# A minibinder against ribosome-binding factor A

A leucine on a strand of bacterial ribosome-binding factor A offers its greasy side chain to an approaching partner. Around it, our target presents a threonine-bearing strand, glycine-containing loops and the largely polar face of a helix. What should an 88-residue minibinder place against such a surface? Every structure and every effect on binding described here is a computational prediction, not a measurement.

Target sequence: MSTRQEKVNSLIQQLISQHLVEDKPEGITGLVTVTAVDVSGDLEHAKIFFSSLGQDPQDVLEILKKNIYEIQGVLYNKLEMKKVPRIAFISDSSGEYAEYISKVLKKLHGD

Starting binder: SNKYFKSPQAAQLYLWNLIHFLRDKIKDMSEKEAGEFTLEFISEKISEEKLEFLAELARKRKYSPENQKAADIFLEAYEKYLELKANQ

The binder's first helix runs across the site. Its Q9, L13, W16 and H20 meet the target helix, its Y14, N17, L18 and F21 lie over the stretch from target G30 to T33, and its K25 reaches target T29. Our leucine, target L31, also meets F41 of the binder's second helix, where F41 and K45 rest against target L53. Each round edits the current lead, which at first is the starting binder.

## The middle of the first helix

Is the N17->L/H20->Y variant predicted to be the better binder here? No, it is predicted to be far worse. In the lead, binder N17 sits against target T33, and binder H20 against target V21. With a hydrocarbon replacing the amide and a larger ring replacing the imidazole, the binder cannot be placed reliably on the target. Either edit could be responsible, and neither is kept.

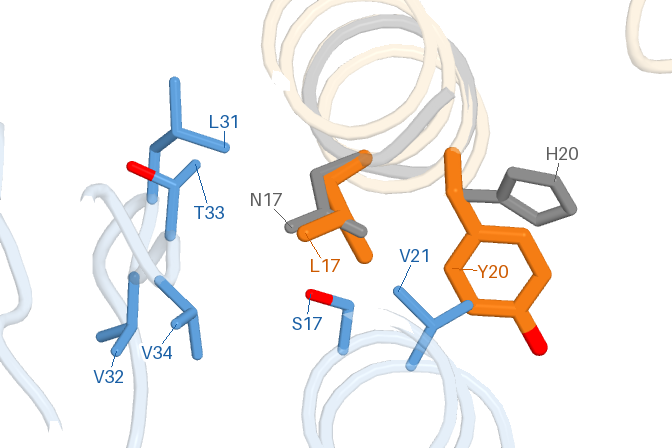
N17->L/H20->Y is laid onto the lead's pose, with old side chains in gray, new ones in orange, and target S17, V21, L31, V32, T33 and V34 in blue. In every panel, a dashed line is a polar contact in that particular model; only those that persist from model to model count as bonds in the text.

Does W16->H raise predicted binding? It doesn't; it lowers it. Binder W16 spreads its indole over Q18 and V21 of the target helix, whereas the histidine variant has no dependable docking position. A smaller, more polar ring probably covers that surface less well, so W16 stays.

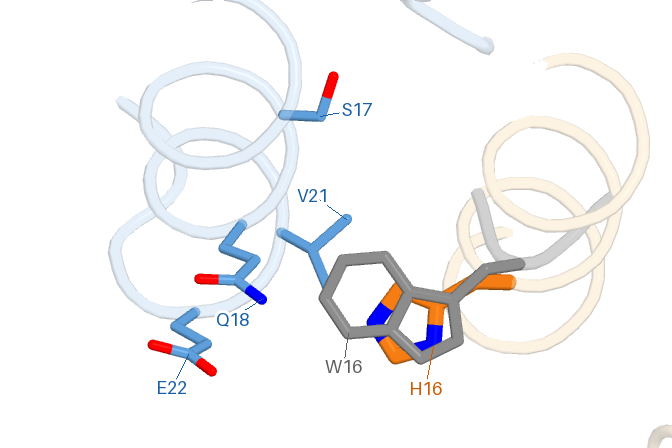
W16->H is shown beside target S17, Q18, V21 and E22.

Would you expect L18->A to improve or spoil binding? It tends to spoil it, by the prediction. Binder L18 meets target L31, leucine against leucine, and with alanine the binder's placement becomes uncertain. A lone methyl group is presumably too short to maintain that hydrophobic contact, and the lead retains L18.

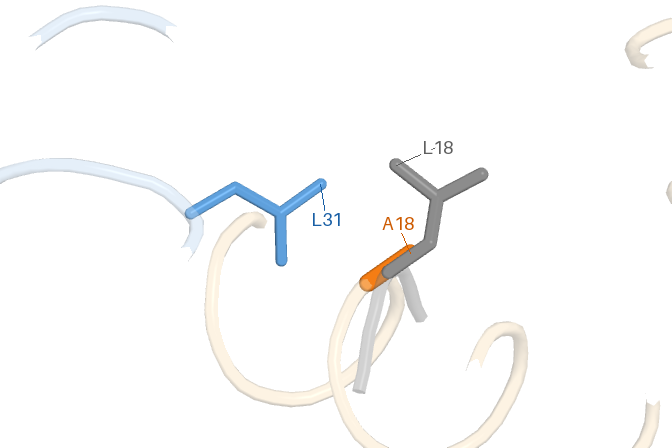
L18->A appears opposite target L31.

Does F21->V push the modelled affinity up or down? Down, and a long way. Binder F21 lies over target G30 and L31, while the valine variant finds no convincing fit. Glycine leaves its backbone open to a flat ring, and a short, branched valine likely cannot cover the same patch. The edit is dropped.

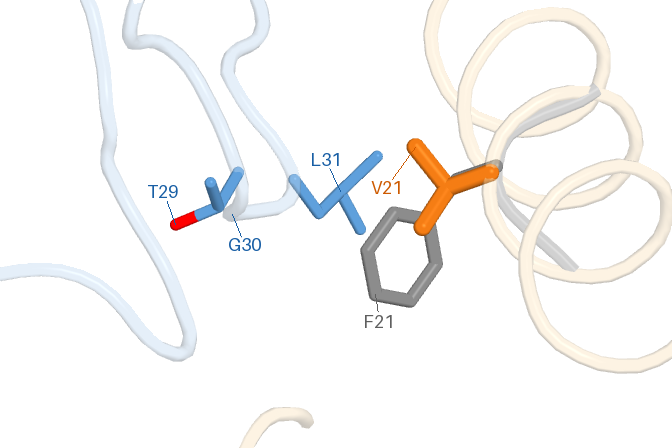
F21->V is superimposed on the lead's pose near target T29, G30 and L31.

## The outlying fourth helix and the contacts along the strand

How does L82->K alter the computed interaction? It leaves it about the same. Binder position 82 lies in the fourth helix, and neither leucine nor lysine there keeps in touch with the target. Elsewhere, binder N17 gains a hydrogen bond to the backbone of target V32, but with no evident benefit, so the lead is unchanged.

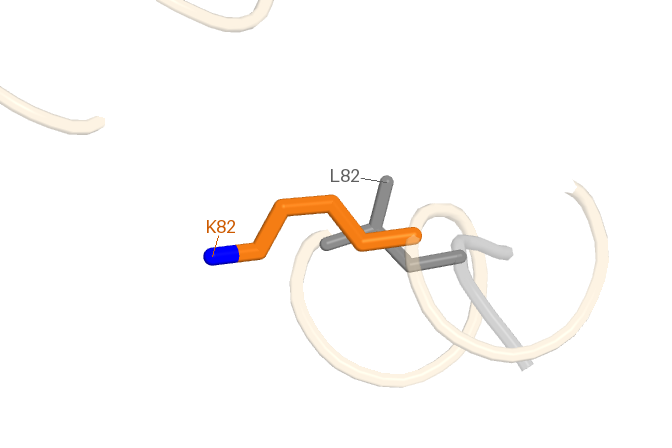
L82->K is shown with no target residue near enough to draw.

True or false: N17->F makes this a weaker binder? True, it is predicted to become much weaker. The small amide of binder N17 fits against target T33, but with phenylalanine no trustworthy complex emerges. Both hydrophobic replacements so far accompany large losses, and this one comes alone. We can infer that this spot beside the target strand prefers a polar group, and N17 remains.

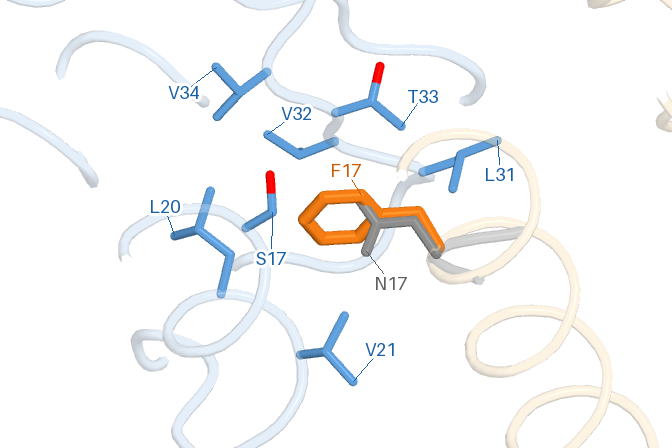
N17->F is overlaid on the lead's pose among target S17, L20, V21, L31, V32, T33 and V34.

Is K80->I predicted to give the better binder? No, a worse one. Neither side chain at this fourth-helix position has a lasting target contact, yet the interface shifts. Binder W16 picks up target E22, while binder L13, N17 and L18 lose their contacts with target Q13, T33 and L31, respectively. The contacts do not explain how the edit acts from a distance. It is set aside.

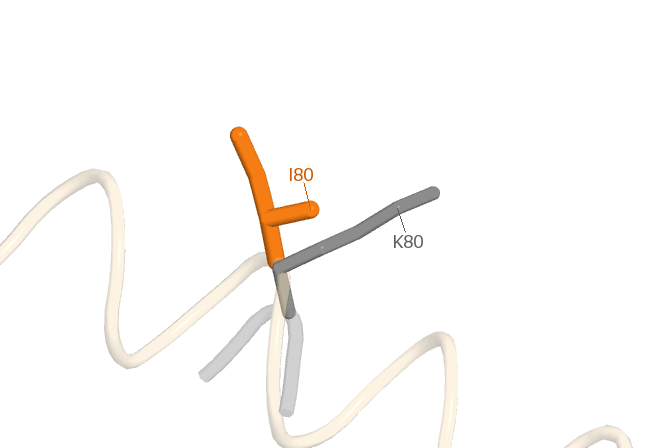
K80->I is drawn without target residues, since none lies close by.

Does Y14->T/K25->T raise expected binding? It doesn't; it lowers it sharply. In the lead's first helix, Y14 leans on target T33 and K25 donates a hydrogen bond to the backbone of target T29. With threonine at both positions, the binding arrangement is unresolved. Lost reach is a plausible cause, though we cannot divide the blame, and both edits are discarded.

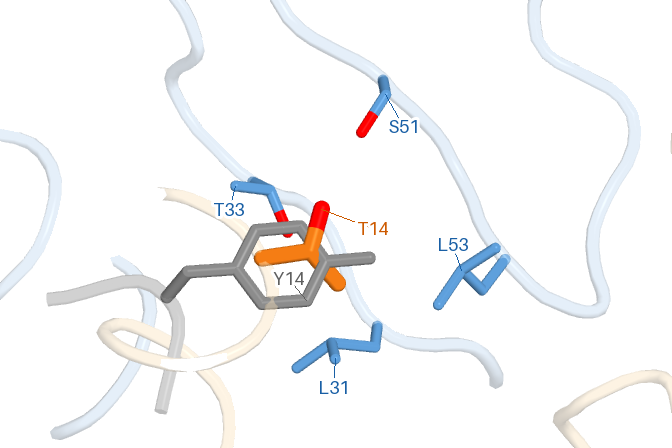
Y14->T is shown with target L31, T33, S51 and L53.

## The first helix from end to end

Would you say A10->S improves or spoils binding? It is predicted to improve it. Binder A10 only grazes target Q13, whereas serine adds a hydroxyl that hydrogen bonds to that glutamine. Binder L13 also gains contact with target Q14, and binder N17 bonds to the backbone of target V32, although binder L18 loosens from target L31. A small polar group seems well matched to this amide-rich face, and the variant becomes the current lead.

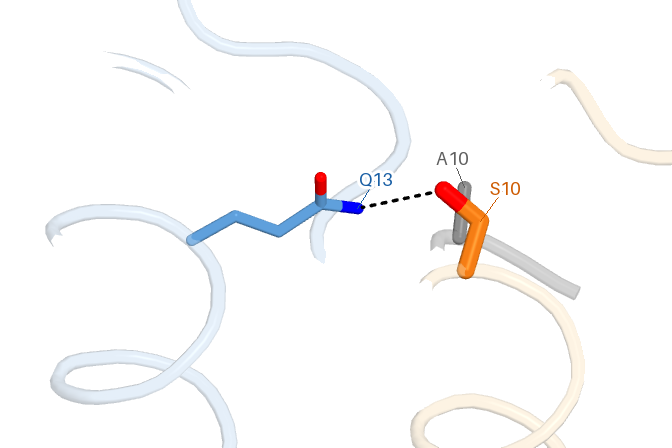
A10->S is shown facing target Q13.

Which way does L18->W push the predicted affinity? Far down. In the current lead, binder L18 just brushes target L31, and tryptophan does no more. Binder W16 gains contacts with target Q18 and E22, and binder N17 a hydrogen bond to target T33. However, binder S10 and L13 both lose their hold on target Q13, and binder Y14 loses target L31. The bulky ring may be levering the helix out of position, and it is not kept.

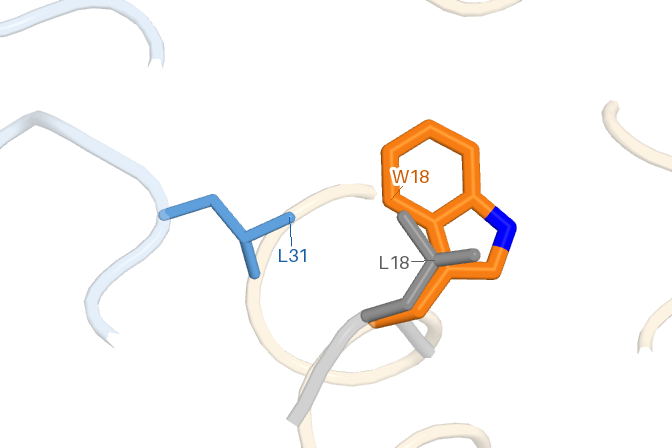
L18->W is drawn next to target L31.

How does Q9->H/L18->M alter the modelled interaction? It greatly diminishes it. Binder Q9 hydrogen bonds to both the backbone and the side chain of target S10. Histidine keeps the backbone bond and rests against the serine, but gives up the bond to its hydroxyl. Methionine, meanwhile, restores close contact with target L31. The missing hydrogen bond is a reasonable suspect, but neither edit is tested alone, and the lead takes neither.

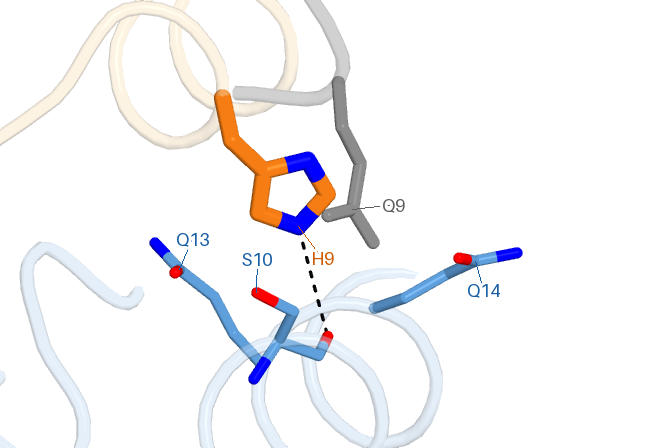
Q9->H appears with target S10, Q13 and Q14.

True or false: K25->Y weakens binding? True, and the predicted loss is large. Binder K25 hydrogen bonds to the backbone of target T29, which tyrosine merely skims. A salt bridge between binder D24 and target K24 disappears as well. A flexible chain tipped with an amine apparently suits this loop better than a rigid ring does, so the lysine stays.

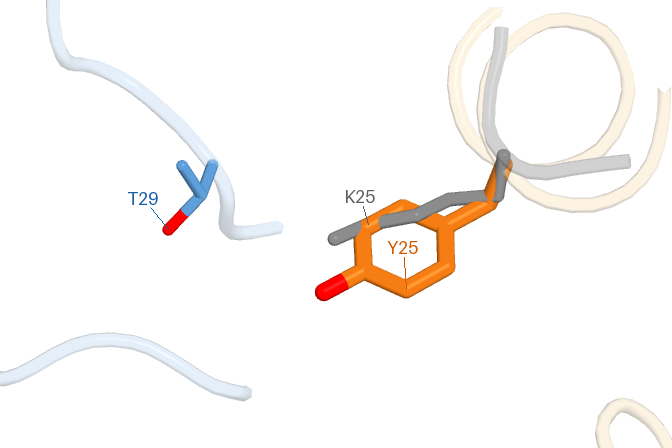
K25->Y is shown near target T29.

Is the L13->N variant predicted to bind better? No, far worse. Binder L13 nestles among target Q13, Q14 and S17, while asparagine makes only glancing contact with Q13 and S17. The hydrogen bonds from binder Q9 to target S10 and from binder S10 to target Q13 also vanish. Polar residues still have carbon atoms to pack against, and leucine probably uses them to seat this end of the helix. L13 is retained.

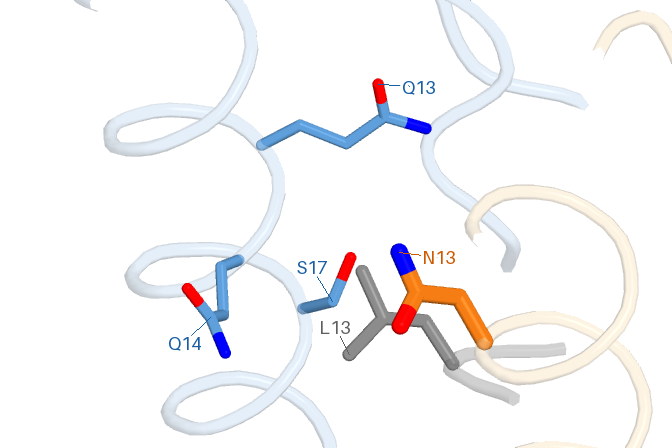
L13->N is seen against target Q13, Q14 and S17.

Does Q9->S/H20->L raise computed binding? It doesn't; binding falls steeply. The lead has binder Q9 bonded to target S10 and binder H20 against target V21, but the variant cannot be positioned with any certainty. Serine may be too short to reproduce glutamine's bonds, or leucine may be a poor substitute for the ring. This round cannot tell us which, and the pair is dropped.

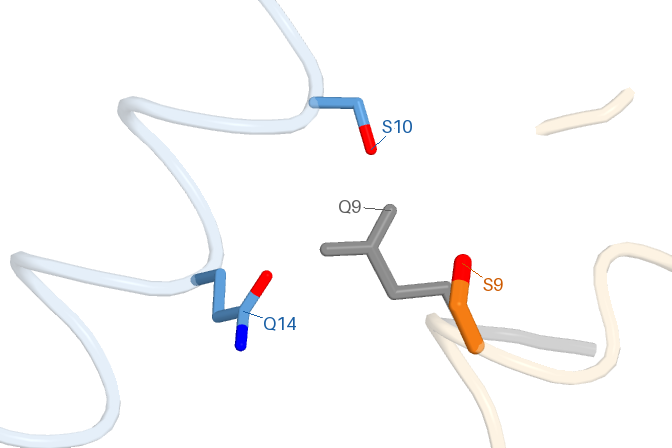
Q9->S is pictured with target S10 and Q14.

## The patch around target L31 and L53

Do you expect F21->M/K45->F to improve or spoil binding? It is predicted to spoil it badly. Methionine keeps the contacts of binder F21 with target G30 and L31. In the second helix, phenylalanine keeps the contact of binder K45 with target L53 and adds G54. Farther off, binder S10 loses its bond to target Q13, and binder L13 loses target Q14. The local contacts do not explain the result, and neither edit goes forward.

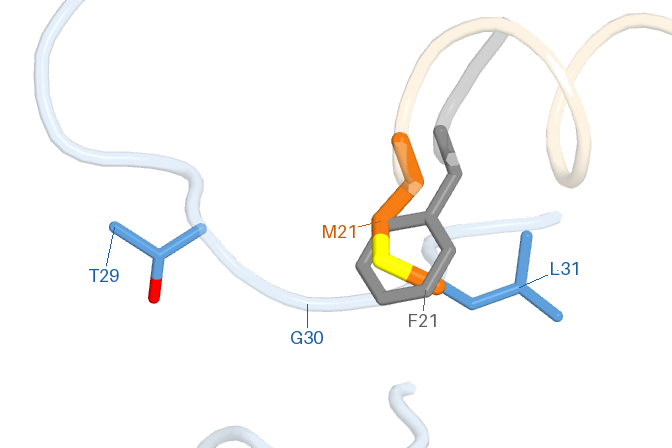
F21->M is shown over target T29, G30 and L31.

In your view, does K45->Y push the expected affinity up or down? Up. Where binder K45 touches only target L53, tyrosine covers both L53 and G54, and binder L18 settles back against target L31. A flat ring plausibly suits this leucine and glycine surface. Since phenylalanine reaches the same residues, the previous round's loss may stem from F21->M, although tyrosine's hydroxyl could also matter. Y45 joins S10 in the current lead.

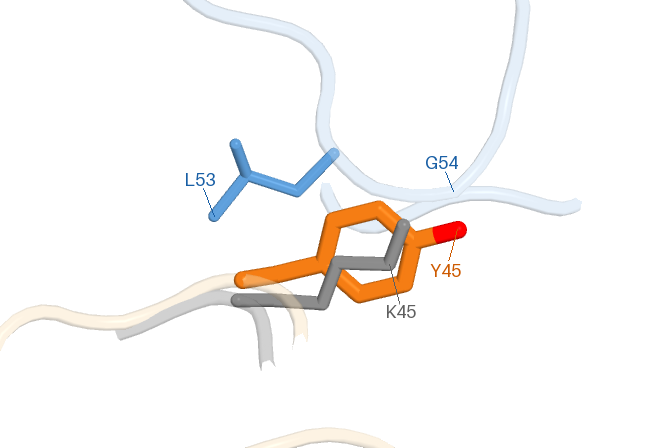
K45->Y is drawn alongside target L53 and G54.

How does Y14->F/N17->Q alter the predicted interaction? It enhances it. Binder F14 keeps tyrosine's contacts with target L31 and T33 and adds L53. Binder Q17 keeps asparagine's contacts with target V21 and T33 and its hydrogen bond to the V32 backbone, and also reaches target S17. Shedding the hydroxyl may help the ring sit among the leucines, while glutamine, unlike leucine or phenylalanine, adds reach and preserves the amide. Neither edit can claim the credit alone, and both are carried forward.

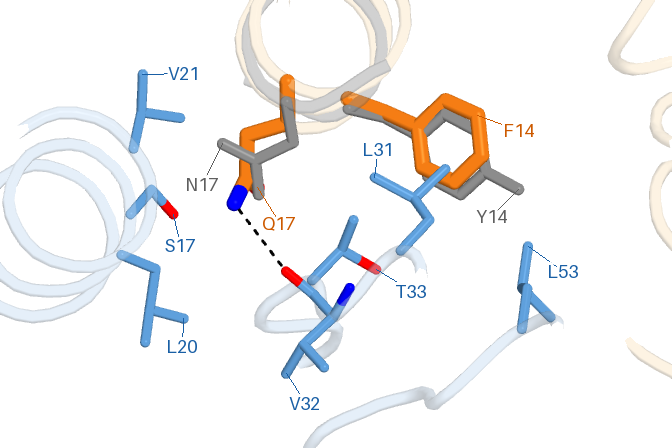
Y14->F/N17->Q is shown among target S17, L20, V21, L31, V32, T33 and L53.

## The whole interface

The best design carries A10->S/Y14->F/N17->Q/K45->Y. Its interface is modelled with confidence, and it is predicted to bind far better than the starting binder.

Final sequence: SNKYFKSPQSAQLFLWQLIHFLRDKIKDMSEKEAGEFTLEFISEYISEEKLEFLAELARKRKYSPENQKAADIFLEAYEKYLELKANQ

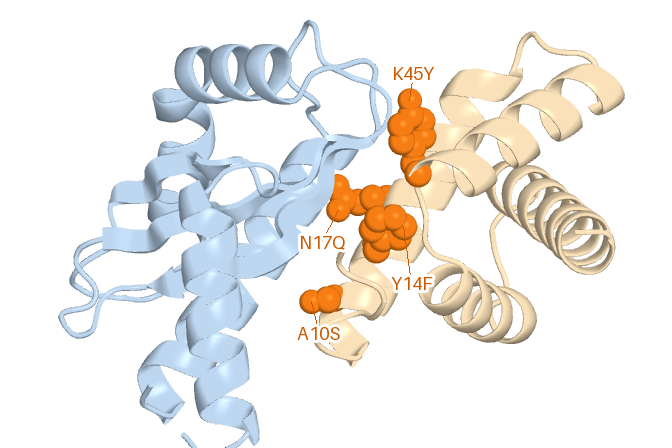
The final complex has the target in pale blue and the binder in pale orange, with side chains that differ from the start as orange spheres.

So what does this target want? Along its helix, the predictions favor hydrogen bonding from binder Q9 and S10, beside a leucine at 13 and a broad ring at 16. Between its helix and strand, they favor an amide at binder position 17 that can bond to the backbone of target V32. Binder H20 is sensible to keep, though it is never edited alone.

Around target G30, L31, L53 and G54, the predictions favor aromatic cover from binder F14, F21 and Y45, alongside the untested F41 and a medium-sized leucine at 18. At the edge, they favor binder K25 reaching the backbone of target T29.

In the binder, they argue against hydrophobic residues at 17, a short polar residue at 13, smaller side chains at 16 or 21, tiny or bulky ones at 18, and a ring at 25. They also caution against assuming that a position away from the target, such as binder K80, is free to change.